# Antibody design against a Curtobacterium tail assembly chaperone

The target is a tail assembly chaperone from Curtobacterium, or possibly one domain of it. The binding site combines a largely nonpolar helical surface with an acidic, serine-rich loop. All structures and binding effects described here come from computational prediction, not laboratory measurement.

Target sequence: MTSQGEKNRRTSYTLAQARKKVEDSVGGDRIEIFVEEGGEPFYIPHPYFYDKATKDALQALSESDSDDEDAQTRLLLGDEQYGRFVEAGGTTEQFNFVMIAVGQDLKKSQGN

Starting antibody Fv: VH: QVQLVQSGAEVKKPGASVKVSCKASGYIIYFRKHNWVRQAPGQGLEWMGLITPFALSTNYAQKLQGRVTMTTDTSTSTAYMELRSLRSDDTAVYYCARIGKGGTFDYWGQGTLVTVSS VL: DIQMTQSPSSLSASVGDRVTITCKASQNINNYLGWYQQKPGKAPKRLIYSASSLASGVPSRFSGSGSGTEFTLTISNLQPEDFATYYCQQSYSSPTTFGQGTKLEIK

Structure prediction before any mutation:
Amino acid sequence: MTSQGEKNRRTSYTLAQARKKVEDSVGGDRIEIFVEEGGEPFYIPHPYFYDKATKDALQALSESDSDDEDAQTRLLLGDEQYGRFVEAGGTTEQFNFVMIAVGQDLKKSQGN
Amino acid sequence: QVQLVQSGAEVKKPGASVKVSCKASGYIIYFRKHNWVRQAPGQGLEWMGLITPFALSTNYAQKLQGRVTMTTDTSTSTAYMELRSLRSDDTAVYYCARIGKGGTFDYWGQGTLVTVSS
Amino acid sequence: DIQMTQSPSSLSASVGDRVTITCKASQNINNYLGWYQQKPGKAPKRLIYSASSLASGVPSRFSGSGSGTEFTLTISNLQPEDFATYYCQQSYSSPTTFGQGTKLEIK
């Protein structure tokens, strides 16, 4: 009988449950990238899961006079993955199409 | 080389809408913040709003809230500003501008004259 | 909103002169102030960021100073190409705001 009373409680989450629900809604906390079909995968965080350091670095780059075109790519992949990404033939131009697709997906989920 | 190139001049009737484009080259617009600023003939600069694509946010000047929409299309490297329900006092040159150091605007488009007349 | 007031509204000067333009903020904006030059029919061009830092490609005869509520733009050894309208801009708080402009004319 106690389990039936739980159906009438107000909505509640632990912080971990809330994170998990958001993670499931977007298909995971990371975005998987392939330079070529069948190649090795590369991972960047989904924008809902940028940590503070990543958010702060993106903000700083967005207000610089520098136009290092690879800076955001290296930031999101991290140095180790970025090295392998370039060796596999990945470019910042190709990486940007991932960010376009992510932006389109987020726009659809927010404002349809 | 960073460059912002805007769409051409437009003449509109009161009540119409206008959508001005700003094509960026030399950088990735998803990772940069962009403002729109307008200047009525013989007048100073008036801030209209800000779009921050990577943060999925826009901030509009209060007097324009409800009439303006700012968007970006990263696949064409283009920012857009749409102003609806045009009035004669919306006659101005409209600029797009990129934020740089200190929150100042390091690059500006060439401007787009929008004339609203009966 | 933070109001930015420039003085003078217009100024006549000769080539070779030293001129100053002042900008007052209605409240403390620390050093979040930019200066812009605009010629007729052209977009503004950034001269100064963070009150006193010279933007890339801007001649060293331009300098900015001040903090808090009072700021100056100084142009030394005025050149023919410096005749333009000048604007200050605060970037301390939203909405960003501009001074009304100072027109620098040839005497």

The prefixes H: and L: mark the binder's heavy and light chains, each numbered sequentially, and unprefixed residues belong to the target. Each trial modifies the best design so far, called the parent sequence.

## CDR-H1 and the light-chain edge

Trial 1. Once H:p.Arg32Leu is made, the predicted interaction with the target is undermined. In CDR-H1, H:Arg32 rests against Ser62 and hydrogen-bonds to the backbone of Ser64 and Ser66. Leucine's side chain cannot donate such bonds, a plausible cause, although the variant has no reliable pose to inspect.

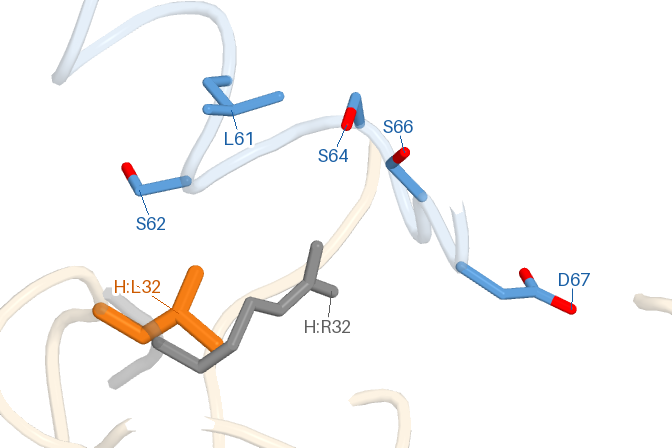
H:p.Arg32Leu beside Ser62, Ser64 and Ser66, with the old side chain gray, the new one orange and target residues blue. Throughout, dashed lines are the polar contacts of just the one model drawn; the text follows the consensus of the predictions, so the two can differ.

Trial 2. Swapping in L:p.Tyr49Phe is expected to leave an about equally good binder. This framework position only grazes Asp65 with either ring, so the hydroxyl appears dispensable. The parent sequence stays.

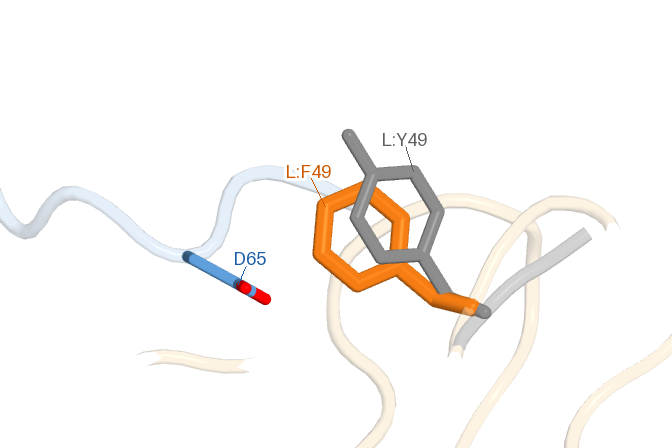
L:p.Tyr49Phe near Asp65.

Trial 3. Should H:p.Tyr30Pro and H:p.Gly102Ile be made together, predicted recognition deteriorates sharply. H:Tyr30 lies against Met99, while H:Gly102 in CDR-H3 just brushes Glu63. The variant cannot be placed confidently. Both mutations restrict the backbone, and proline also removes an aromatic contact, but their effects cannot be separated.

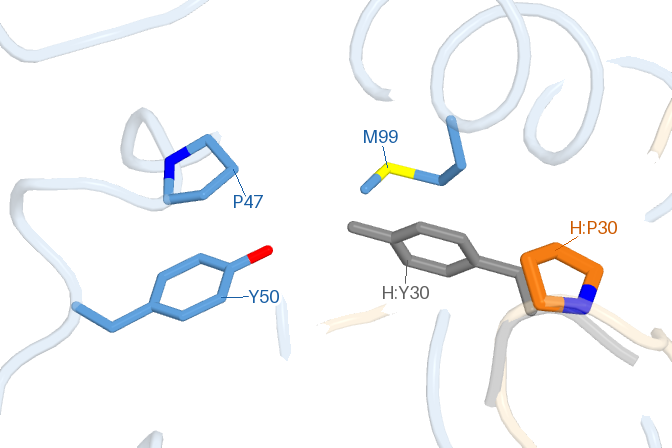
H:p.Tyr30Pro laid onto the earlier design's pose, with Pro47, Tyr50 and Met99.

Trial 4. Relative to the parent sequence, H:p.Arg32Asn is predicted to bind worse. Asparagine only skims Ser62, the bonds to Ser64 and Ser66 disappear, and H:Arg98 loses its salt bridge with Asp67. Taken with the leucine result, this suggests the acidic loop favors arginine's reach and positive charge over polarity alone.

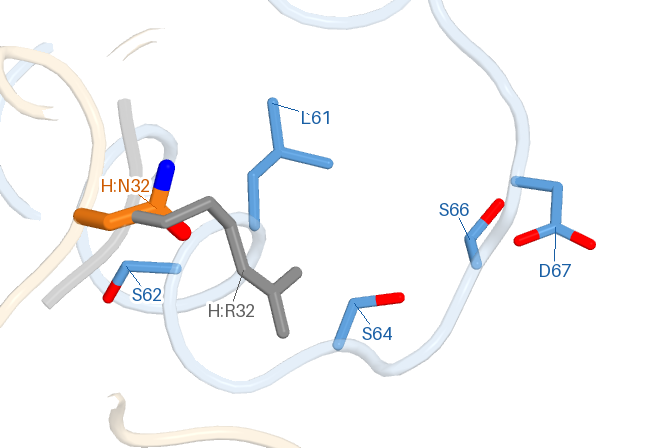
H:p.Arg32Asn with Ser62, Ser64, Ser66 and Asp67.

Trial 5. What H:p.Phe31Leu does is reduce predicted binding. H:Phe31 nestles among Leu58, Gln72, Leu76 and Met99. The leucine variant's pose is uncertain, but a smaller aliphatic side chain may fill this hollow less well than a ring.

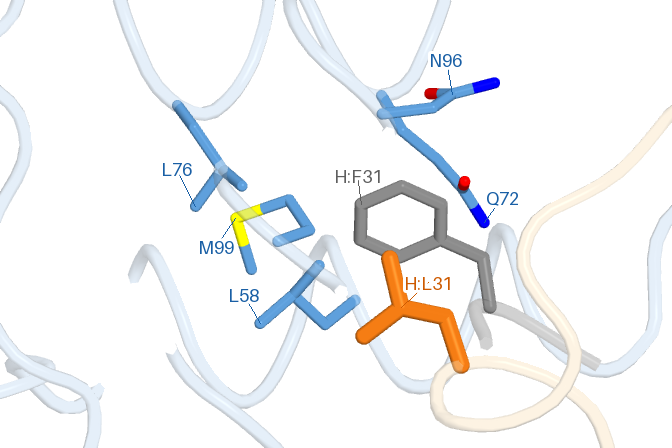
H:p.Phe31Leu among Leu58, Gln72, Leu76 and Met99.

Trial 6. Once H:p.Tyr27Glu and H:p.Tyr30Asp are made, the modelled interaction is severely undermined. The original tyrosines graze Asp67 and lean on Met99, respectively, and no dependable pose emerges without them. Lost rings and added negative charge near an acidic loop could both contribute.

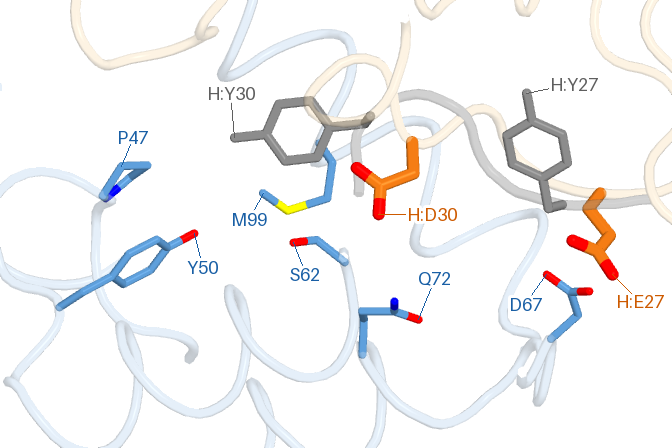
H:p.Tyr30Asp and H:p.Tyr27Glu laid onto the earlier design's pose, with Tyr50, Asp67 and Met99.

Trial 7. Swapping in H:p.Tyr30Ile is expected to leave a weaker binder. The tyrosine's contact with Met99 again gives way to an uncertain pose. As a lone mutation, this suggests that hydrophobicity is no substitute for tyrosine's flat ring or hydroxyl.

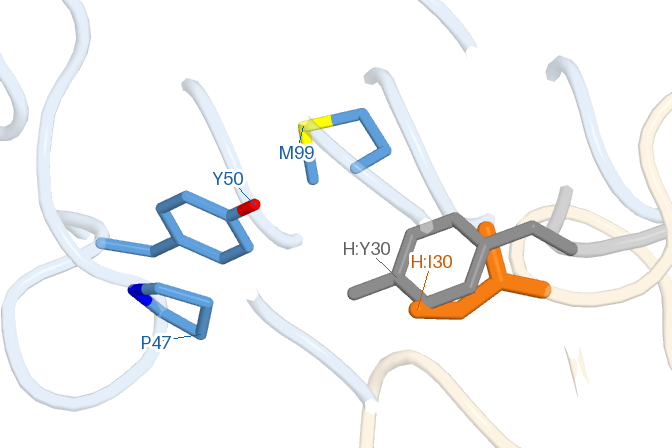
H:p.Tyr30Ile with Pro47, Tyr50 and Met99.

## The heavy-chain loops around the acidic stretch

Trial 8. Should H:p.Lys101Ala be made, predicted recognition improves greatly. In CDR-H3, the lysine lies along Ser64 and Asp65, with its backbone hydrogen-bonded to Glu63 and Asp65. Alanine keeps only the bond to Asp65, and packing is also lost between H:Arg32 and Ser62 and between H:Ile99 and Glu63. These losses do not explain the gain. The variant becomes the parent sequence.

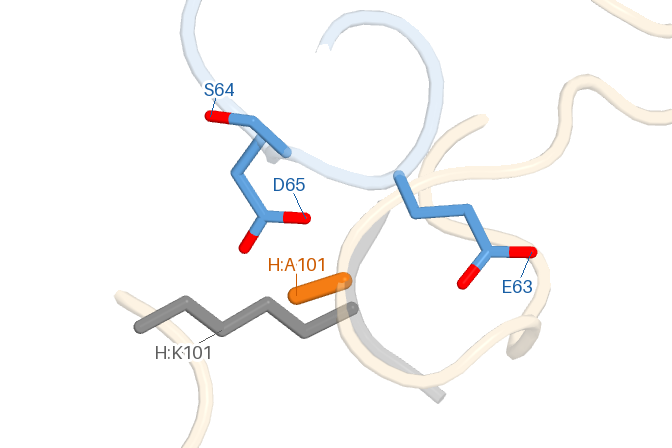
H:p.Lys101Ala beside Glu63, Ser64 and Asp65.

Trial 9. Relative to this parent sequence, H:p.Phe54Tyr is predicted to bind worse. In CDR-H2, phenylalanine sits against Leu58, Gln59 and Ser62. Tyrosine adds a hydrogen bond to Ser62 but gives up Gln59, while H:Arg32 regains its packing on Ser62. The new bond may not repay the cost of accommodating a hydroxyl.

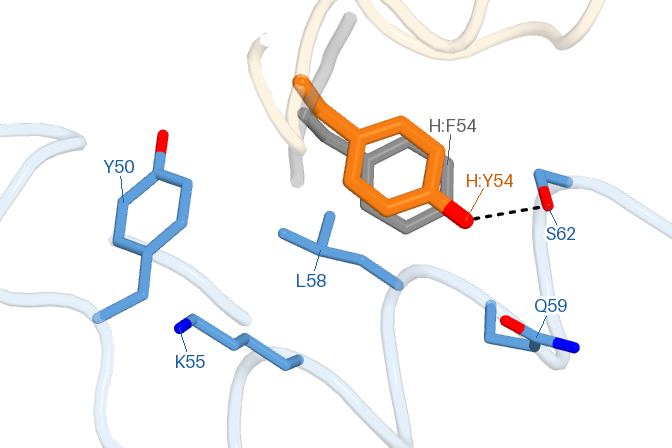
H:p.Phe54Tyr with Leu58, Gln59 and Ser62.

Trial 10. What H:p.Arg32Asn and H:p.Asp106Tyr do together is reduce predicted binding drastically. Arginine's bonds to the loop backbone and its salt bridge with Asp67, present in this parent, dwindle to glancing contacts. In CDR-H3, tyrosine packs against Asp65, replacing an aspartate that faced it with like charge. Elsewhere, H:Tyr30 loses a hydrogen bond to Tyr50. Asparagine was already unfavorable alone, but the tyrosine's share is unknown.

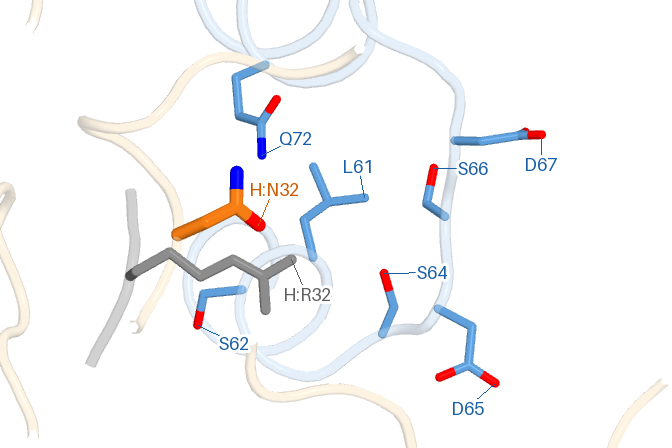
H:p.Arg32Asn with Leu61, Ser62, Ser64, Ser66, Asp67 and Gln72.

Trial 11. Once H:p.Phe31Pro and H:p.Gly100Ala are made, the computed interaction is badly undermined. Proline retains Gln72 but leaves Leu58, Leu76 and Met99. In CDR-H3, alanine presses on Asp65 where glycine only skimmed the loop. Vacating the hollow is a likely cost, consistent with H:p.Phe31Leu, though neither mutation is isolated here.

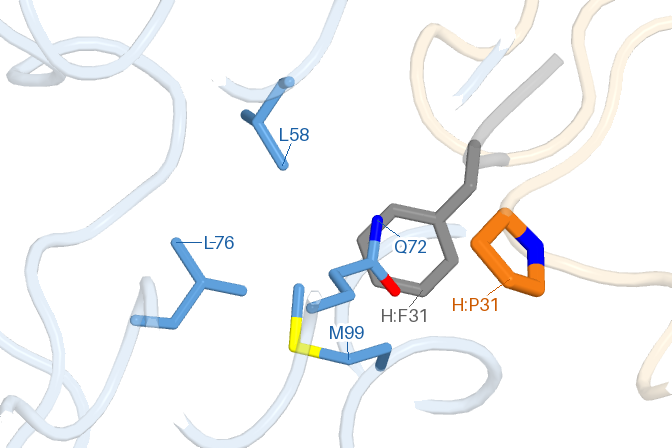
H:p.Phe31Pro with Leu58, Gln72, Leu76 and Met99.

## The rim of the site

Trial 12. Swapping in H:p.Tyr27Arg and H:p.Leu56Ile is expected to leave a much weaker binder. H:Tyr27 packs against Asp67 in this parent, but arginine finds no stable partner despite its complementary charge. In CDR-H2, H:Leu56 rests on Pro47, Tyr48 and Leu106, whereas isoleucine only brushes Gly103 and Leu106. The binder shifts, pulling H:Ile28 off Asn96 and H:Tyr30 off Tyr50 and Met99. Either mutation could be responsible.

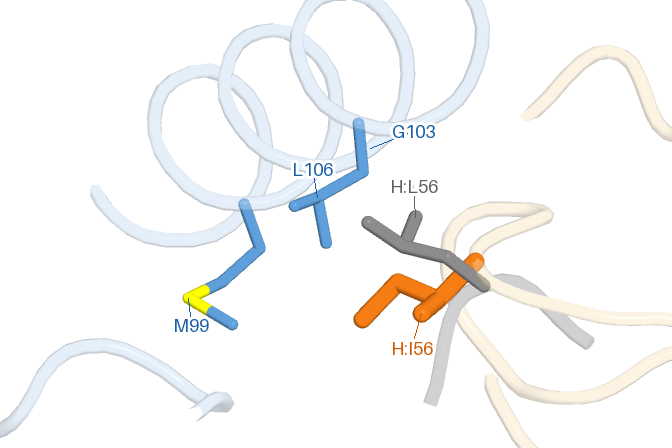
H:p.Leu56Ile with Met99, Gly103 and Leu106, the old binder laid onto the new pose.

Trial 13. Should H:p.Leu56Val and H:p.Gly102Lys be made, predicted recognition deteriorates steeply. Valine loses Pro47 and Tyr48 and just reaches Leu106 and Gln110. Lysine, like the glycine before it, hardly meets Glu63. Isoleucine and valine both branch close to the backbone and may lack leucine's reach, but neither is tested alone.

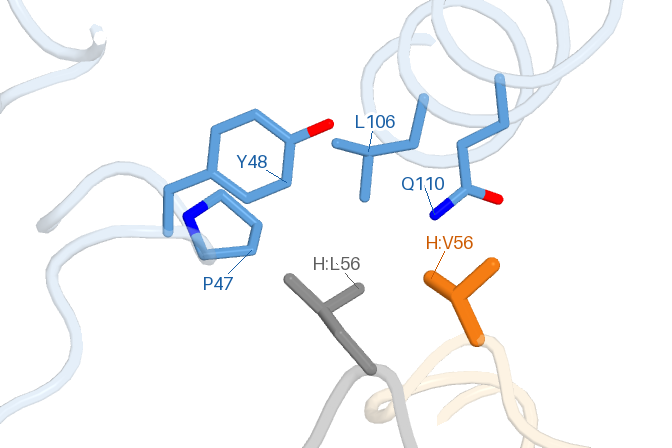
H:p.Leu56Val with Pro47, Tyr48, Leu106 and Gln110.

## Where the helices meet the acidic loop

Trial 14. Relative to the parent sequence, H:p.Lys33Ile is predicted to bind better. This CDR-H1 lysine hydrogen-bonds to Gln59 and forms a salt bridge with Glu63, whereas isoleucine packs against Ser62. H:Ala101 settles onto Ser64 and Asp65, and H:Arg32 packs on Ser62 but releases Ser64, Ser66 and Asp67. A compact nonpolar group may cost less to bury than a flexible charge. The mutation is carried forward.

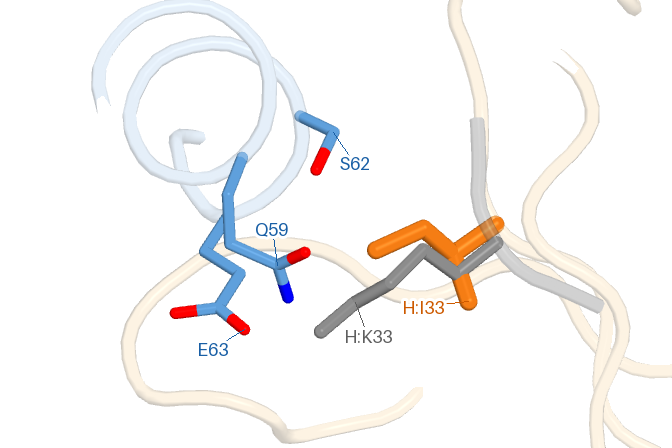
H:p.Lys33Ile with Gln59, Ser62 and Glu63.

Trial 15. What H:p.Phe54Tyr and L:p.Tyr49Gln do together is leave predicted binding roughly as it was. H:Tyr54 stays on Leu58 and exchanges packing against Gln59 for a hydrogen bond to its backbone. L:Gln49 remains marginal to Asp65, like the tyrosine it replaces. The added hydroxyl again brings no evident advantage, and neither mutation is kept.

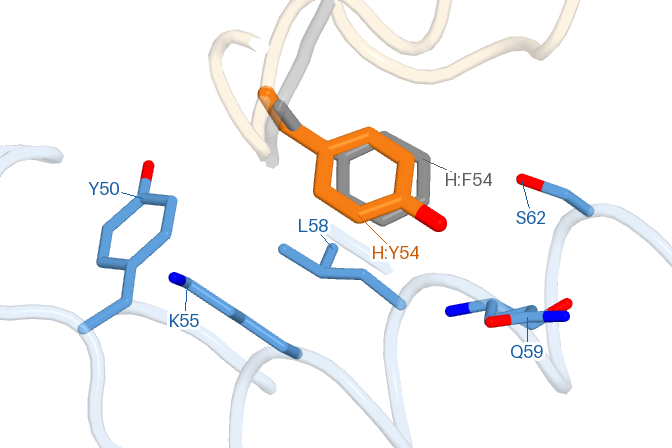
H:p.Phe54Tyr with Leu58, Gln59 and Ser62.

Trial 16. Once H:p.Ile28Phe and H:p.Asp106Asn are made, the modelled interaction is strengthened. In CDR-H1, phenylalanine extends isoleucine's contact with Asn96 to Met99 and Ile100. Asparagine replaces the like-charge encounter with Asp65 by a hydrogen bond. H:Arg32 recovers its bonds to Ser64 and Ser66, while H:Phe31 leaves Met99 and H:Thr74 leaves Ile100. Broader packing and relieved repulsion are both plausible, but the credit cannot be divided. Both mutations join the parent sequence.

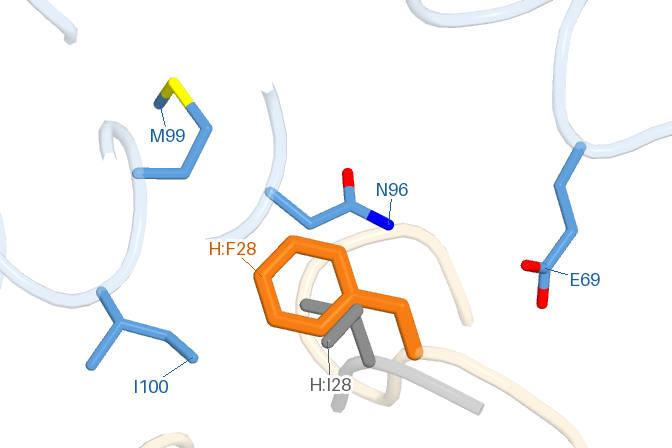
H:p.Ile28Phe with Asn96, Met99 and Ile100.

Trial 17. Swapping in H:p.Ala101Lys is expected to leave an about equally good binder. Lysine keeps the backbone bond to Asp65 and adds packing against Ser64 and Asp65. Alanine's earlier advantage therefore seems to depend on the surrounding sequence, rather than on any general intolerance of lysine. Alanine stays.

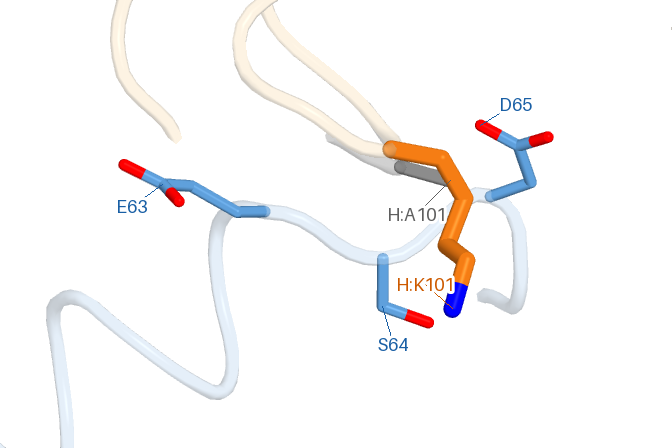
H:p.Ala101Lys beside Glu63, Ser64 and Asp65.

## The complete interface

The best design comes from trial 16 and carries H:p.Ile28Phe, H:p.Lys33Ile, H:p.Lys101Ala and H:p.Asp106Asn. It is predicted to bind far better than the starting antibody, with a confidently modelled interface.

Final sequence: VH: QVQLVQSGAEVKKPGASVKVSCKASGYFIYFRIHNWVRQAPGQGLEWMGLITPFALSTNYAQKLQGRVTMTTDTSTSTAYMELRSLRSDDTAVYYCARIGAGGTFNYWGQGTLVTVSS VL: DIQMTQSPSSLSASVGDRVTITCKASQNINNYLGWYQQKPGKAPKRLIYSASSLASGVPSRFSGSGSGTEFTLTISNLQPEDFATYYCQQSYSSPTTFGQGTKLEIK

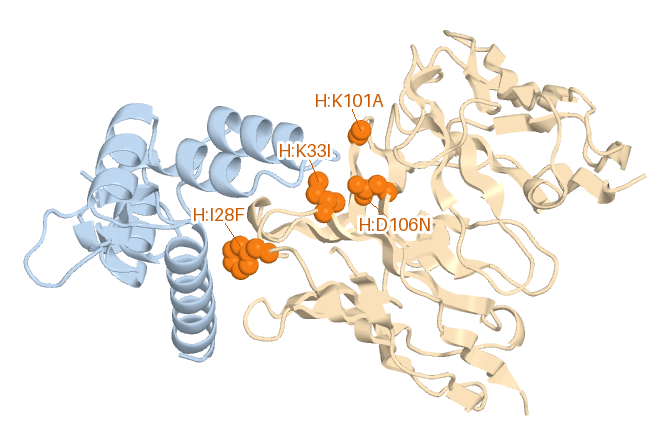
The final complex, with the target pale blue, the binder pale orange and side chains that differ from the start as orange spheres.

On the helical surface, the predictions favor aromatic side chains: H:Phe31 against Leu58, Gln72 and Leu76, H:Tyr30 against Met99 and Tyr50, and H:Phe54 against Leu58 and Gln59. H:Phe28 covers Asn96, Met99 and Ile100, and H:Leu56 reaches Pro47 and Tyr48, though the evidence for these comes only from paired mutations.

Along the acidic loop, they favor H:Arg32 as a long hydrogen-bond donor to the backbone, with nonpolar H:Ile33 against Ser62. Asp65 is held by the backbone of H:Ala101, neutral H:Asn106 and a salt bridge from L:Arg46. In the final context, H:Ala101 can be lysine, and the peripheral L:Tyr49 appears tolerant of change.

The predictions discourage replacing H:Tyr30 or H:Phe31 with nonaromatic residues, shortening H:Arg32, or adding a hydroxyl to H:Phe54. More tentatively, they argue against proline in CDR-H1, branching near the backbone at H:Leu56, replacing the CDR-H3 glycines tested, and placing acidic side chains near the target's aspartates. Positive charge alone is no guarantee of a predicted gain, even beside this acidic loop.